The target was ferredoxin VI from Caulobacteraceae: MPAVTFIQTDGTRQIVRIQAGASLMEAAVRAGVPGIEAKCRGGCACVTCHVYIEPHWRSELGAPSAMEESMLDFTAAVDARSRLSCQVRVTRACHGLIVQVPAEQRVLGL

The starting antibody Fv, with VH and VL each numbered sequentially, was: VH: QVQLKQSGPGLVQPSQSLSITCTVSGFSLTLFNVHWVRQSPGKGLEWLGVIYAIGIAEYNTPFTSRLSINKDNSKSQVFFKMNSLQSNDTAIYYCARNEFGSPRGLGYWGQGTLVTVSA VL: DILLTQSPVILSVSPGERVSFSCRASQSIGTNLHWYQQRTNGSPRLLIKYATESVSGIPSRFSGSGSGTDFTLSINSVESEDIADYYCQQRGDGTMTFGAGTKLELK

Here is the predicted structure of the unmutated complex.
């Protein structure tokens, strides 16, 4: 099972082993990673699953879809590394993936 | 090729409503956001709001009580409506689409609609 | 709201000169700063995204630098077609704001 490291803003690290094919958000929520929530049940509508991933991982994870890019417009503290973790599927090639968790998440009004 | 075409200029009397239609081509409204920005001599470029690809709208705080943004995905049209106009609402109004690969930049703009509110 | 202060208000230059436009944010915005050009009677045109990243179709003479609160747009050799107003823009947690602009003119 690929191992993914989640890093908090204070530098705290948490290594999570993820079933290949699972979403990054699903695994983070199951493991209790602080700062990632599934309030929109994995859809792009709530943007509570914002994370940072270095762009060189796009060869393994794929680039954001047009929909993901459009919803990232809403997120707090977006930058070129930003992804919605509900849209990131983990494969065996993702072993060693580093995911940085933002200090806060923004919620669309539902 | 991406285009945003706005309905023509308007003369609006005080306290009346402004309606602008932004007709888009070269992309789907189900995949991209459309923002509204106005430009006036007094306040420069001022963001008014956005309609997200998923159909939810968000408004800049000063406009929440009098602005509505809607769309028809099948007609490729975005509808901007602002009520209770006053003379300081005289401006050029733009619709604009987000840049792909840069979600907070506006890569494509309409031609602008000059709106004059009579004194 | 995050305030963006652009300076100077007007830049007067000769063709071929290097120019720089300053934008300062009232609080740190990382690299979430975008630059636009607006020619007379034209719509804004995105030049630089994320403070430093190039935009497809924009001449290579345009470049951006900075992070945090201090940002610079540069044209390494001004051409007559570059005569325009230049704006910086950011979008924080819900509000998009623009600077007041810098006018570039020929001497």
């Amino acid at each position: 099972m690929p191992a993914v490291t989640f890093i908090q803003t204070d530098g705290t690290r948490q290594i999570v082993r993820i079933q290949a094919g699972a979403s990054l958000m699903e695994a983070a929520v199951r493991a209790g990673v602080p700062g990632i929530e599934a309030k929109c049940r994995g859809g792009c509508a709530c943007v509570t699953c914002h994370v940072y991933i270095e762009p060189h991982w796009r060869s393994e994870l794929g680039a954001p879809s047009a929909m993901e890019e459009s919803m990232l417009d809403f997120t707090a503290a977006v930058d070129a590394r930003s992804r919605l973790s509900c849209q990131v599927r983990v494969t065996r090639a993702c072993h060693g993936l580093i995911v940085q968790v933002p200090a806060e998440q923004r919620v669309l009004g539902l | 090729q991406v285009q945003l075409k706005q309905s023509g200029p308007g003369l609006v009397q005080p306290s009346q409503s402004l309606s602008i239609t932004c007709t888009v081509s070269g992309f789907s409204l189900t995949l991209f956001n459309v923002h509204w920005v106005r430009q006036s001599p007094g306040k420069g470029l001022e963001w008014l709001g956005v309609i997200y690809a998923i159909g939810i709208a968000e408004y800049n705080t000063p406009f929440t009580s009098r602005l509505s943004i809607n769309k028809d995905n099948s007609k490729s049209q975005v509808f901007f409506k602002m009520n209770s106009l006053q003379s300081n609402d005289t401006a050029i109004y733009y619709c604009a689409r987000n840049e792909f690969g840069s979600p907070r930049g506006l890569g494509y703009w309409g031609q602008g609609t000059l709106v004059t509110v009579s004194a | 709201d995050i305030l963006l202060t652009q300076s100077p208000v007007i830049l007067s230059v000769s063709p071929g000169e290097r120019v720089s436009f300053s934008c300062r944010a009232s609080q740190s915005i990382g690299t979430n700063l975008h630059w636009y050009q607006q020619r007379t009677n034209g719509s804004p045109r995105l030049l630089i995204k994320y403070a430093t990243e190039s935009v497809s179709g924009i001449p290579s003479r345009f470049s951006g630098s900075g992070s945090g609160t201090d940002f610079t747009l540069s044209i390494n050799s001004v051409e007559s077609e570059d005569i325009a107003d230049y704006y910086c823009q950011q979008r924080g947690d819900g509000t998009m704001t623009f600077g007041a602009g810098t006018k570039l003119e020929l001497k």

All structures and changes in binding described here were predicted by computation, and none was measured.

## Mutant 1: VH N33D + VL D93Q

VH N33, in CDR-H1, lay against target S70 and hydrogen-bonded to its backbone, while VL D93, in CDR-L3, only grazed target A76, A77 and R106. The double mutant scored far below the starting design, which remained the running best. The model could not place it reliably. A new negative charge near target D73 may have been repelled, but the two mutations were not separated.

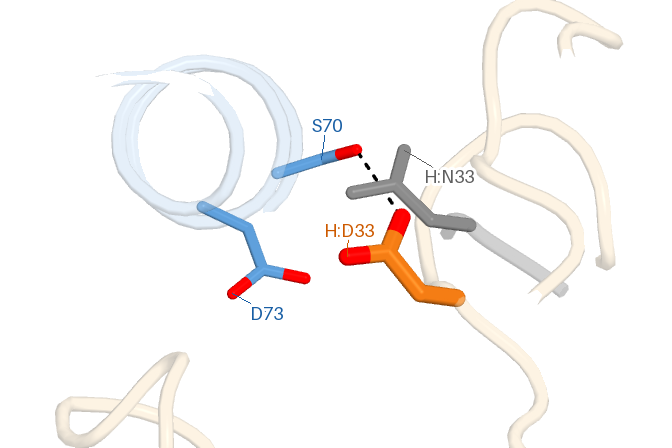
VH N33D is shown near target S70 and D73, with the old side chain gray, the new one orange and target residues blue. Each close-up shows one of several predicted models, with close polar atoms joined by dashes; the text goes by what most predictions agree on, which may be fewer bonds.

## Mutant 2: VH N98R

VH N98, in CDR-H3, made only marginal contact with target S70. Arginine was predicted to strengthen binding, and this mutant became the running best. VH R98 formed a salt bridge with target E69 and hydrogen bonds to S70 and the A66 backbone, although VH F100 lost its packing against target A66 and E69. The long, positive side chain probably helped by reaching an acidic helix residue that asparagine could not.

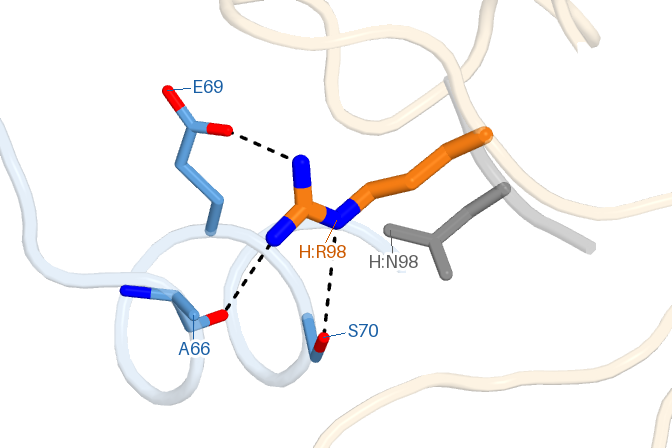
VH N98R is shown with target A66, E69 and S70.

## Mutant 3: VH R98D + VH R104T

VH R98 held target A66, E69 and S70. VH R104, also in CDR-H3, formed a salt bridge with target D73, hydrogen-bonded to the D73 and T75 backbones and rested against V78. Replacing both made the Fv much less likely to bind, by the model. No dependable pose emerged. Removing two positive charges and adding a negative one plausibly clashed with this acidic surface, though each mutation's share was unclear.

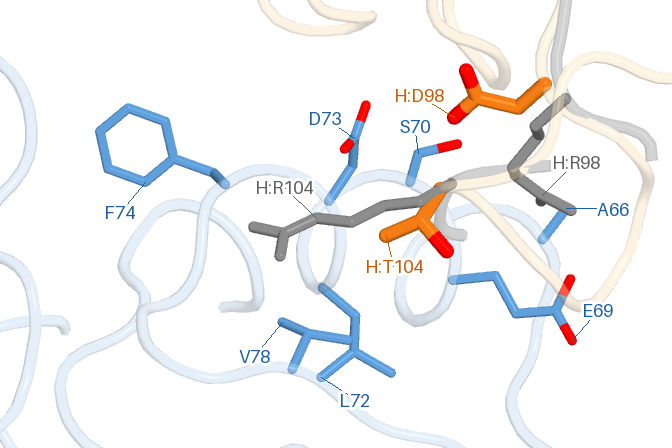
VH R98D + VH R104T is overlaid on the earlier design's pose, with target A66, E69, S70, D73 and V78 among the residues drawn.

## Mutant 4: VH I56W

VH I56, in CDR-H2, just brushed target L108. With tryptophan, predicted affinity was about the same, so the running best stood. The larger ring lay across target loop residues L108, G109 and L110, while VH L31 lost its packing on target M67. Extra contact with the target's tail apparently brought no net benefit.

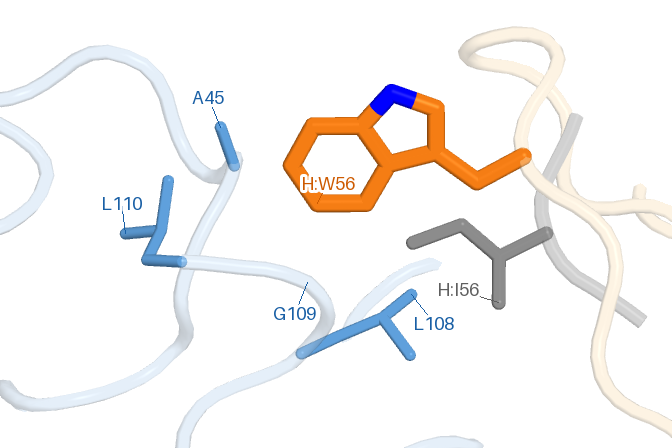
VH I56W is shown with target A45, L108, G109 and L110.

## Mutant 5: VH I54D

VH I54, in CDR-H2, sat against the hydrophobic side chains of target M71 and L108. Aspartate was predicted to weaken binding greatly and was dropped. The pose shifted, VH D54 paired with target R41, and the salt bridge between VH E58 and target R106 disappeared. This patch probably needed a nonpolar partner, and a new ion pair did not make up for losing one.

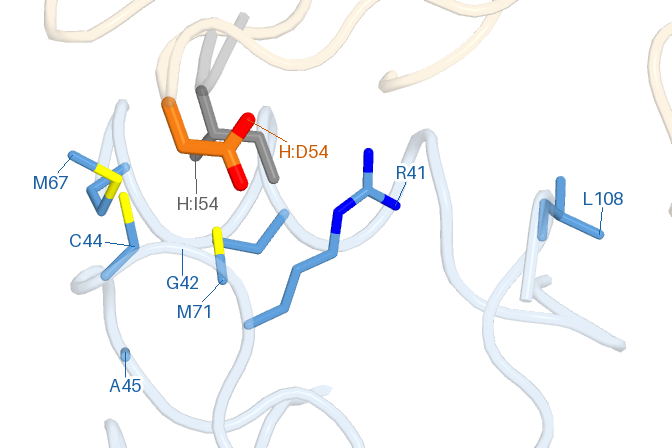
VH I54D is shown with target residues including R41, M67, M71 and L108.

## Mutant 6: VH N33H + VL N32S

In the running best, VH N33 hydrogen-bonded to target D73 and the S70 backbone. VL N32, in CDR-L1, bonded to the backbone of target V78 and touched D79. The mutant scored far below the running best and gave no trustworthy structure of the complex. Histidine may have been too bulky beside the helix, or serine too short to reach the loop; either or both could have been responsible.

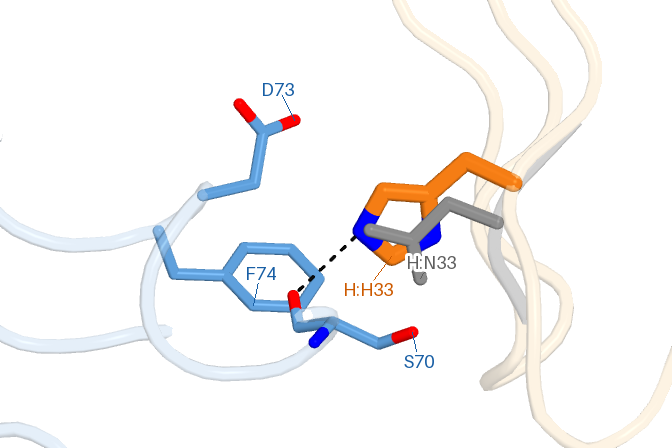
VH N33H is shown with target S70, D73 and F74.

## Mutant 7: VH F32I + VH R98S

VH F32, in CDR-H1, leaned on target A66, and VH R98 engaged target A66, E69 and S70. Predicted affinity was lower for this pair, which was not kept. VH I32 still touched target A66, but VH S98 made no lasting contact, and the VH E58 salt bridge to target R106 was also lost. Removing the arginine was the likelier cause, although a cost from VH F32I could not be excluded.

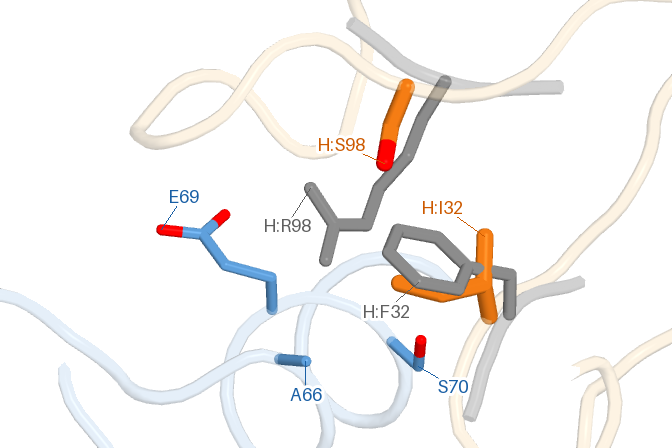
VH F32I + VH R98S is shown with target A66, E69 and S70.

## Mutant 8: VH L31V

VH L31, in CDR-H1, touched target M67 and used its backbone to hydrogen-bond to target S70. The valine mutant scored level with the running best and did not replace it. Its packing moved to target A66, while the hydrogen bond survived. A bond made by the main chain can persist through a substitution, which may explain the tolerance.

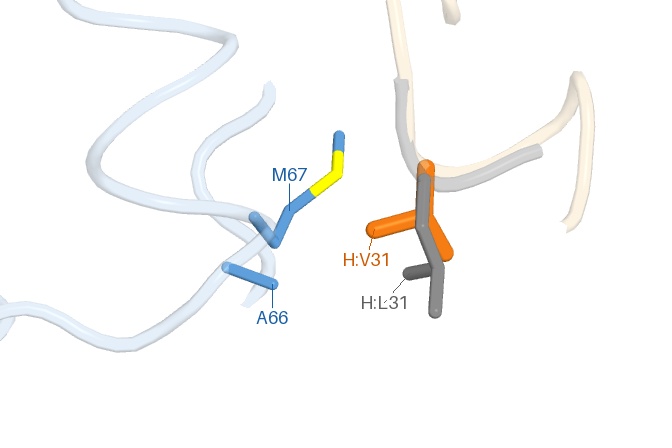
VH L31V is shown with target A66 and M67.

## Mutant 9: VH L31W + VH A53L

Both VH L31 and the CDR-H2 residue VH A53 rested on target M67. Enlarging them together left predicted binding essentially unchanged, and neither mutation was retained. VH W31 kept only the backbone bond to target S70, while VH L53 lay against target S70 and M71. The added bulk seemed to exchange one set of helix contacts for another of similar worth.

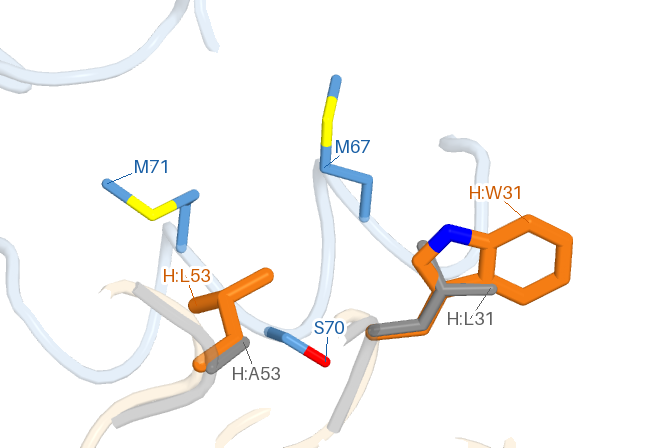
VH L31W + VH A53L is shown with target M67, S70 and M71.

## Mutant 10: VH R104G

VH R104 contacted target D73, T75 and V78 through a salt bridge, hydrogen bonds and packing. The glycine mutant was about as likely to bind, by the model, and the running best stayed. VH G104 scarcely reached target D73, and the contacts did not explain why so much could be lost at no cost. Perhaps other partners of that aspartate, such as VL R91, were sufficient.

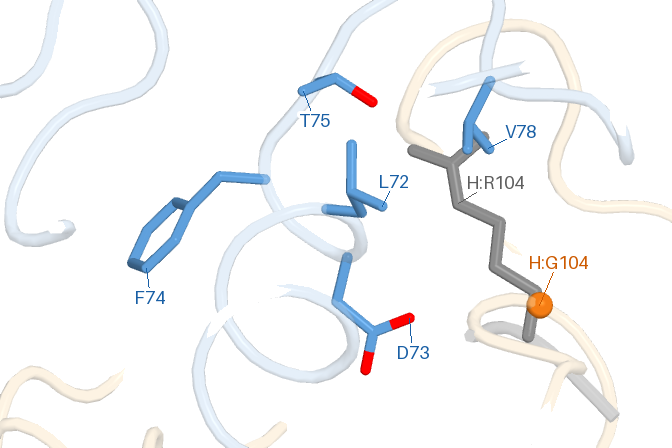
VH R104G is shown with target L72, D73, F74, T75 and V78.

## Mutant 11: VH E58F + VH F100R

VH E58, in CDR-H2, formed a salt bridge with target R106, whereas VH F100, in CDR-H3, now only skimmed target E69. Together the mutations were predicted to boost binding, and they joined VH N98R in the running best.

VH F58 covered target L108 and G109. VH R100 formed a salt bridge with target E69, lay against A66 and hydrogen-bonded to the P64 backbone. Target R106 found another partner in VL D93. Both the added nonpolar packing and the better charge match could have helped, and neither was tested alone.

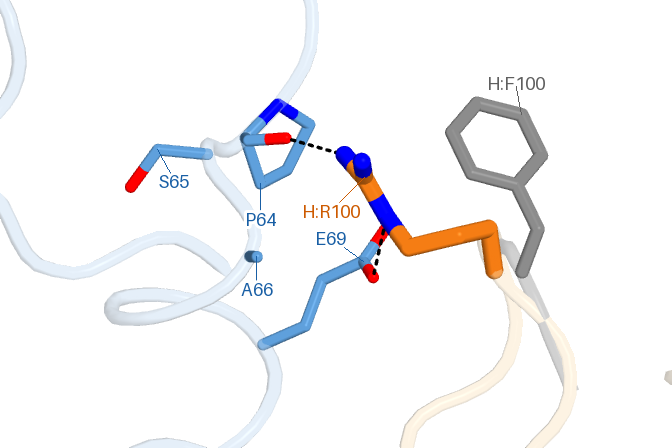
VH F100R is shown with target P64, S65, A66 and E69.

## Mutant 12: VH P103I

VH P103, in CDR-H3, lay along target helix residues E69, L72 and D73. Predicted affinity was higher with isoleucine, making this the new running best. VH I103 kept those contacts and also reached target V78. VH Y52 and VL R91 gained hydrogen bonds to the backbones of target D73 and T75, respectively, while VH N33 and VH H35 lost theirs to target D73. The branched side chain probably filled the space between target L72 and V78 better, and removing proline may have let the loop adjust.

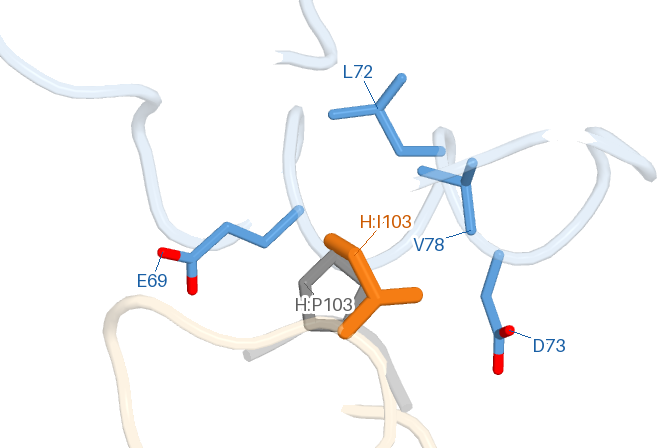
VH P103I is shown with target E69, L72, D73 and V78.

## Mutant 13: VL D93N

In this running best, VL D93 had only glancing contact with target R106 and L108. Asparagine was predicted neither to strengthen nor to weaken binding and was not adopted. It lay against target R106 and hydrogen-bonded to it. Such a peripheral bond may have been worth little because water could satisfy the same groups.

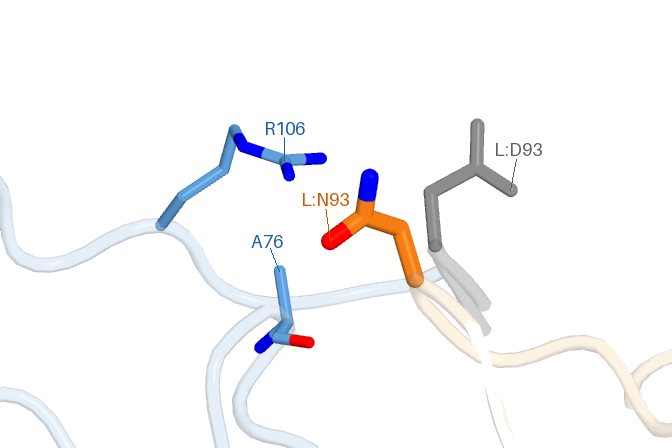
VL D93N is shown with target A76 and R106.

## Mutant 14: VL T95L

VL T95, in CDR-L3, had no persistent contact with the target. The mutant scored about the same as the running best, which was retained. Leucine did not engage the target either, so its greater hydrophobicity presumably had nothing there to act on.

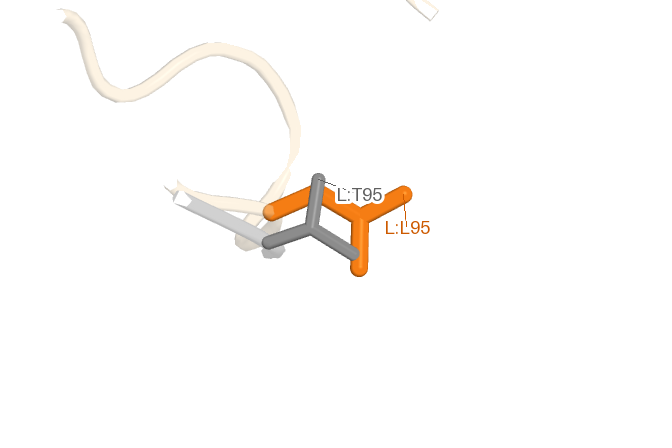
VL T95L is shown, with no target residue near enough to draw.

## Mutant 15: VH R104T

VH R104 now lay against target D73 and formed a salt bridge with it. Threonine made no appreciable difference to predicted affinity and was not carried forward. It only grazed target D73 and V78, while VH H35 regained its hydrogen bond to target D73. Like the glycine mutant, this suggested a dispensable arginine. It also pointed to VH R98D as the main problem in mutant 3, although the background had since changed.

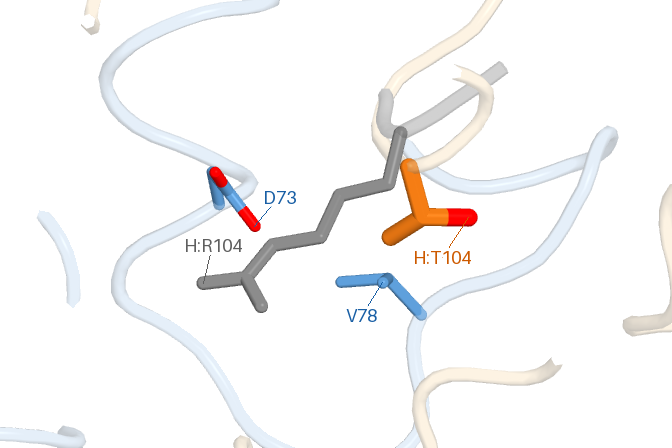
VH R104T is shown with target D73 and V78.

## Mutant 16: VH G105T + VL D93N

VH G105, in CDR-H3, made no stable target contact, and VL D93 lightly touched target R106 and L108. By the model, the mutant was no more or less likely to bind, leaving the running best in place. VH T105 stayed off the target, and VL N93 merely brushed target L108, without its earlier bond to R106. Hydrogen bonds to the target D73 and T75 backbones passed from VL R91 to VH R104, possibly an even trade.

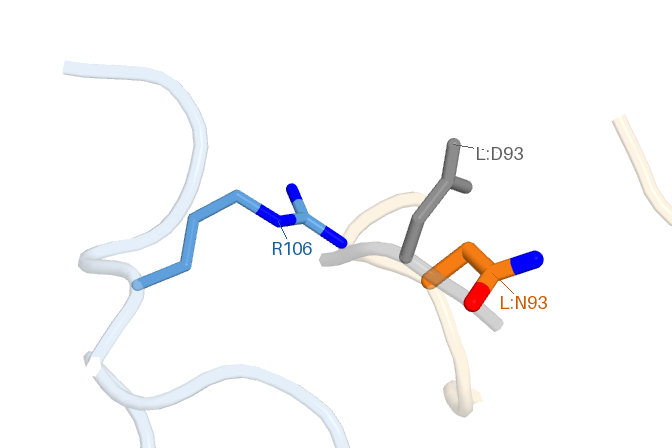
VL D93N is shown with target R106.

## Mutant 17: VH I54W

VH I54 now nestled against target M71 and F74. Tryptophan scored on a par with it, and the running best kept isoleucine. VH W54 preserved both contacts and added target S70, while VH N33 and VH H35 recovered their bonds to target D73. Taken with the aspartate mutant, this suggested that hydrophobic character mattered more here than size.

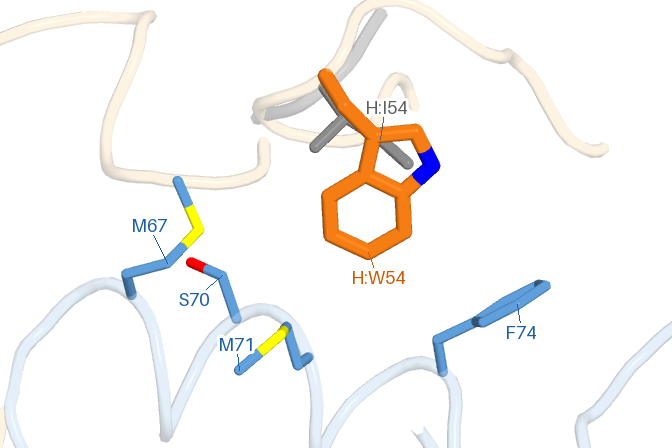
VH I54W is shown with target M67, S70, M71 and F74.

## Mutant 18: VH G105T + VL I29V

Neither VH G105 nor the CDR-L1 residue VL I29 consistently touched the target. Predicted affinity held steady, and the pair was not kept. The new side chains also stayed out of contact. Hydrogen bonding to target D73 shifted from VH Y52 to VH N33 and VH H35, suggesting that this aspartate could be satisfied in several comparable ways.

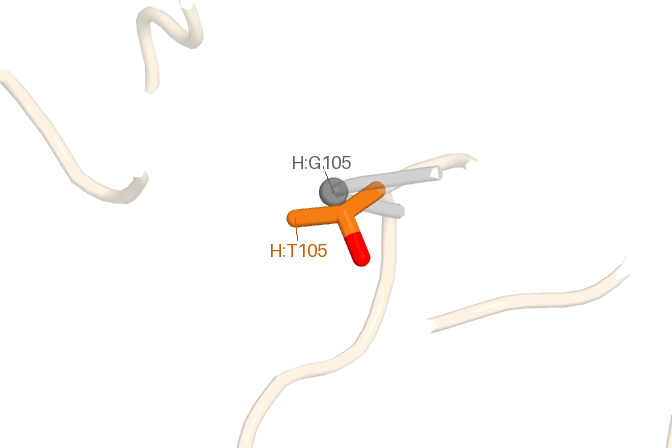
VH G105T is shown, with no target residue close enough to include.

## What the target wanted

The overall best was mutant 12, which carried VH E58F + N98R + F100R + P103I with an unchanged VL: VH: QVQLKQSGPGLVQPSQSLSITCTVSGFSLTLFNVHWVRQSPGKGLEWLGVIYAIGIAFYNTPFTSRLSINKDNSKSQVFFKMNSLQSNDTAIYYCARRERGSIRGLGYWGQGTLVTVSA VL: DILLTQSPVILSVSPGERVSFSCRASQSIGTNLHWYQQRTNGSPRLLIKYATESVSGIPSRFSGSGSGTDFTLSINSVESEDIADYYCQQRGDGTMTFGAGTKLELK

It scored far above the starting design, and its interface was modelled with confidence.

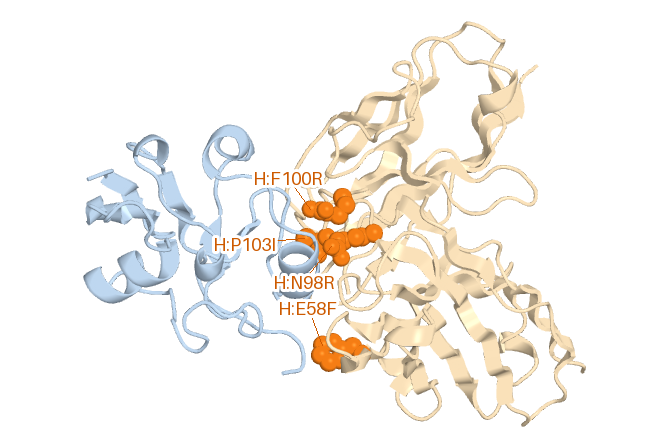
The whole final complex is shown with the target pale blue, the binder pale orange and side chains that differ from the start as orange spheres.

The predictions favored long, positive side chains facing the target's acidic helix. Arginine at VH 98 had the most direct support and shared target E69 with VH R100, while VL R91 paired with target D73. They also favored nonpolar side chains around those charges: isoleucine at VH 103 against target L72 and V78, and isoleucine or tryptophan at VH 54 against target M71 and F74. Phenylalanine at VH 58 met target F74, L108 and G109, though its benefit was seen only together with VH R100.

The predictions also favored keeping VH N33 and VL N32, small amides that bonded to the target backbone, although both were changed only in double mutants. They argued against aspartate at VH 54 and, less directly, against an acid or histidine at VH 33 and a short or acidic residue at VH 98. VH 31, 56 and 104 and VL 93 tolerated substitutions without gain, so adding or removing a contact did not in itself change predicted affinity.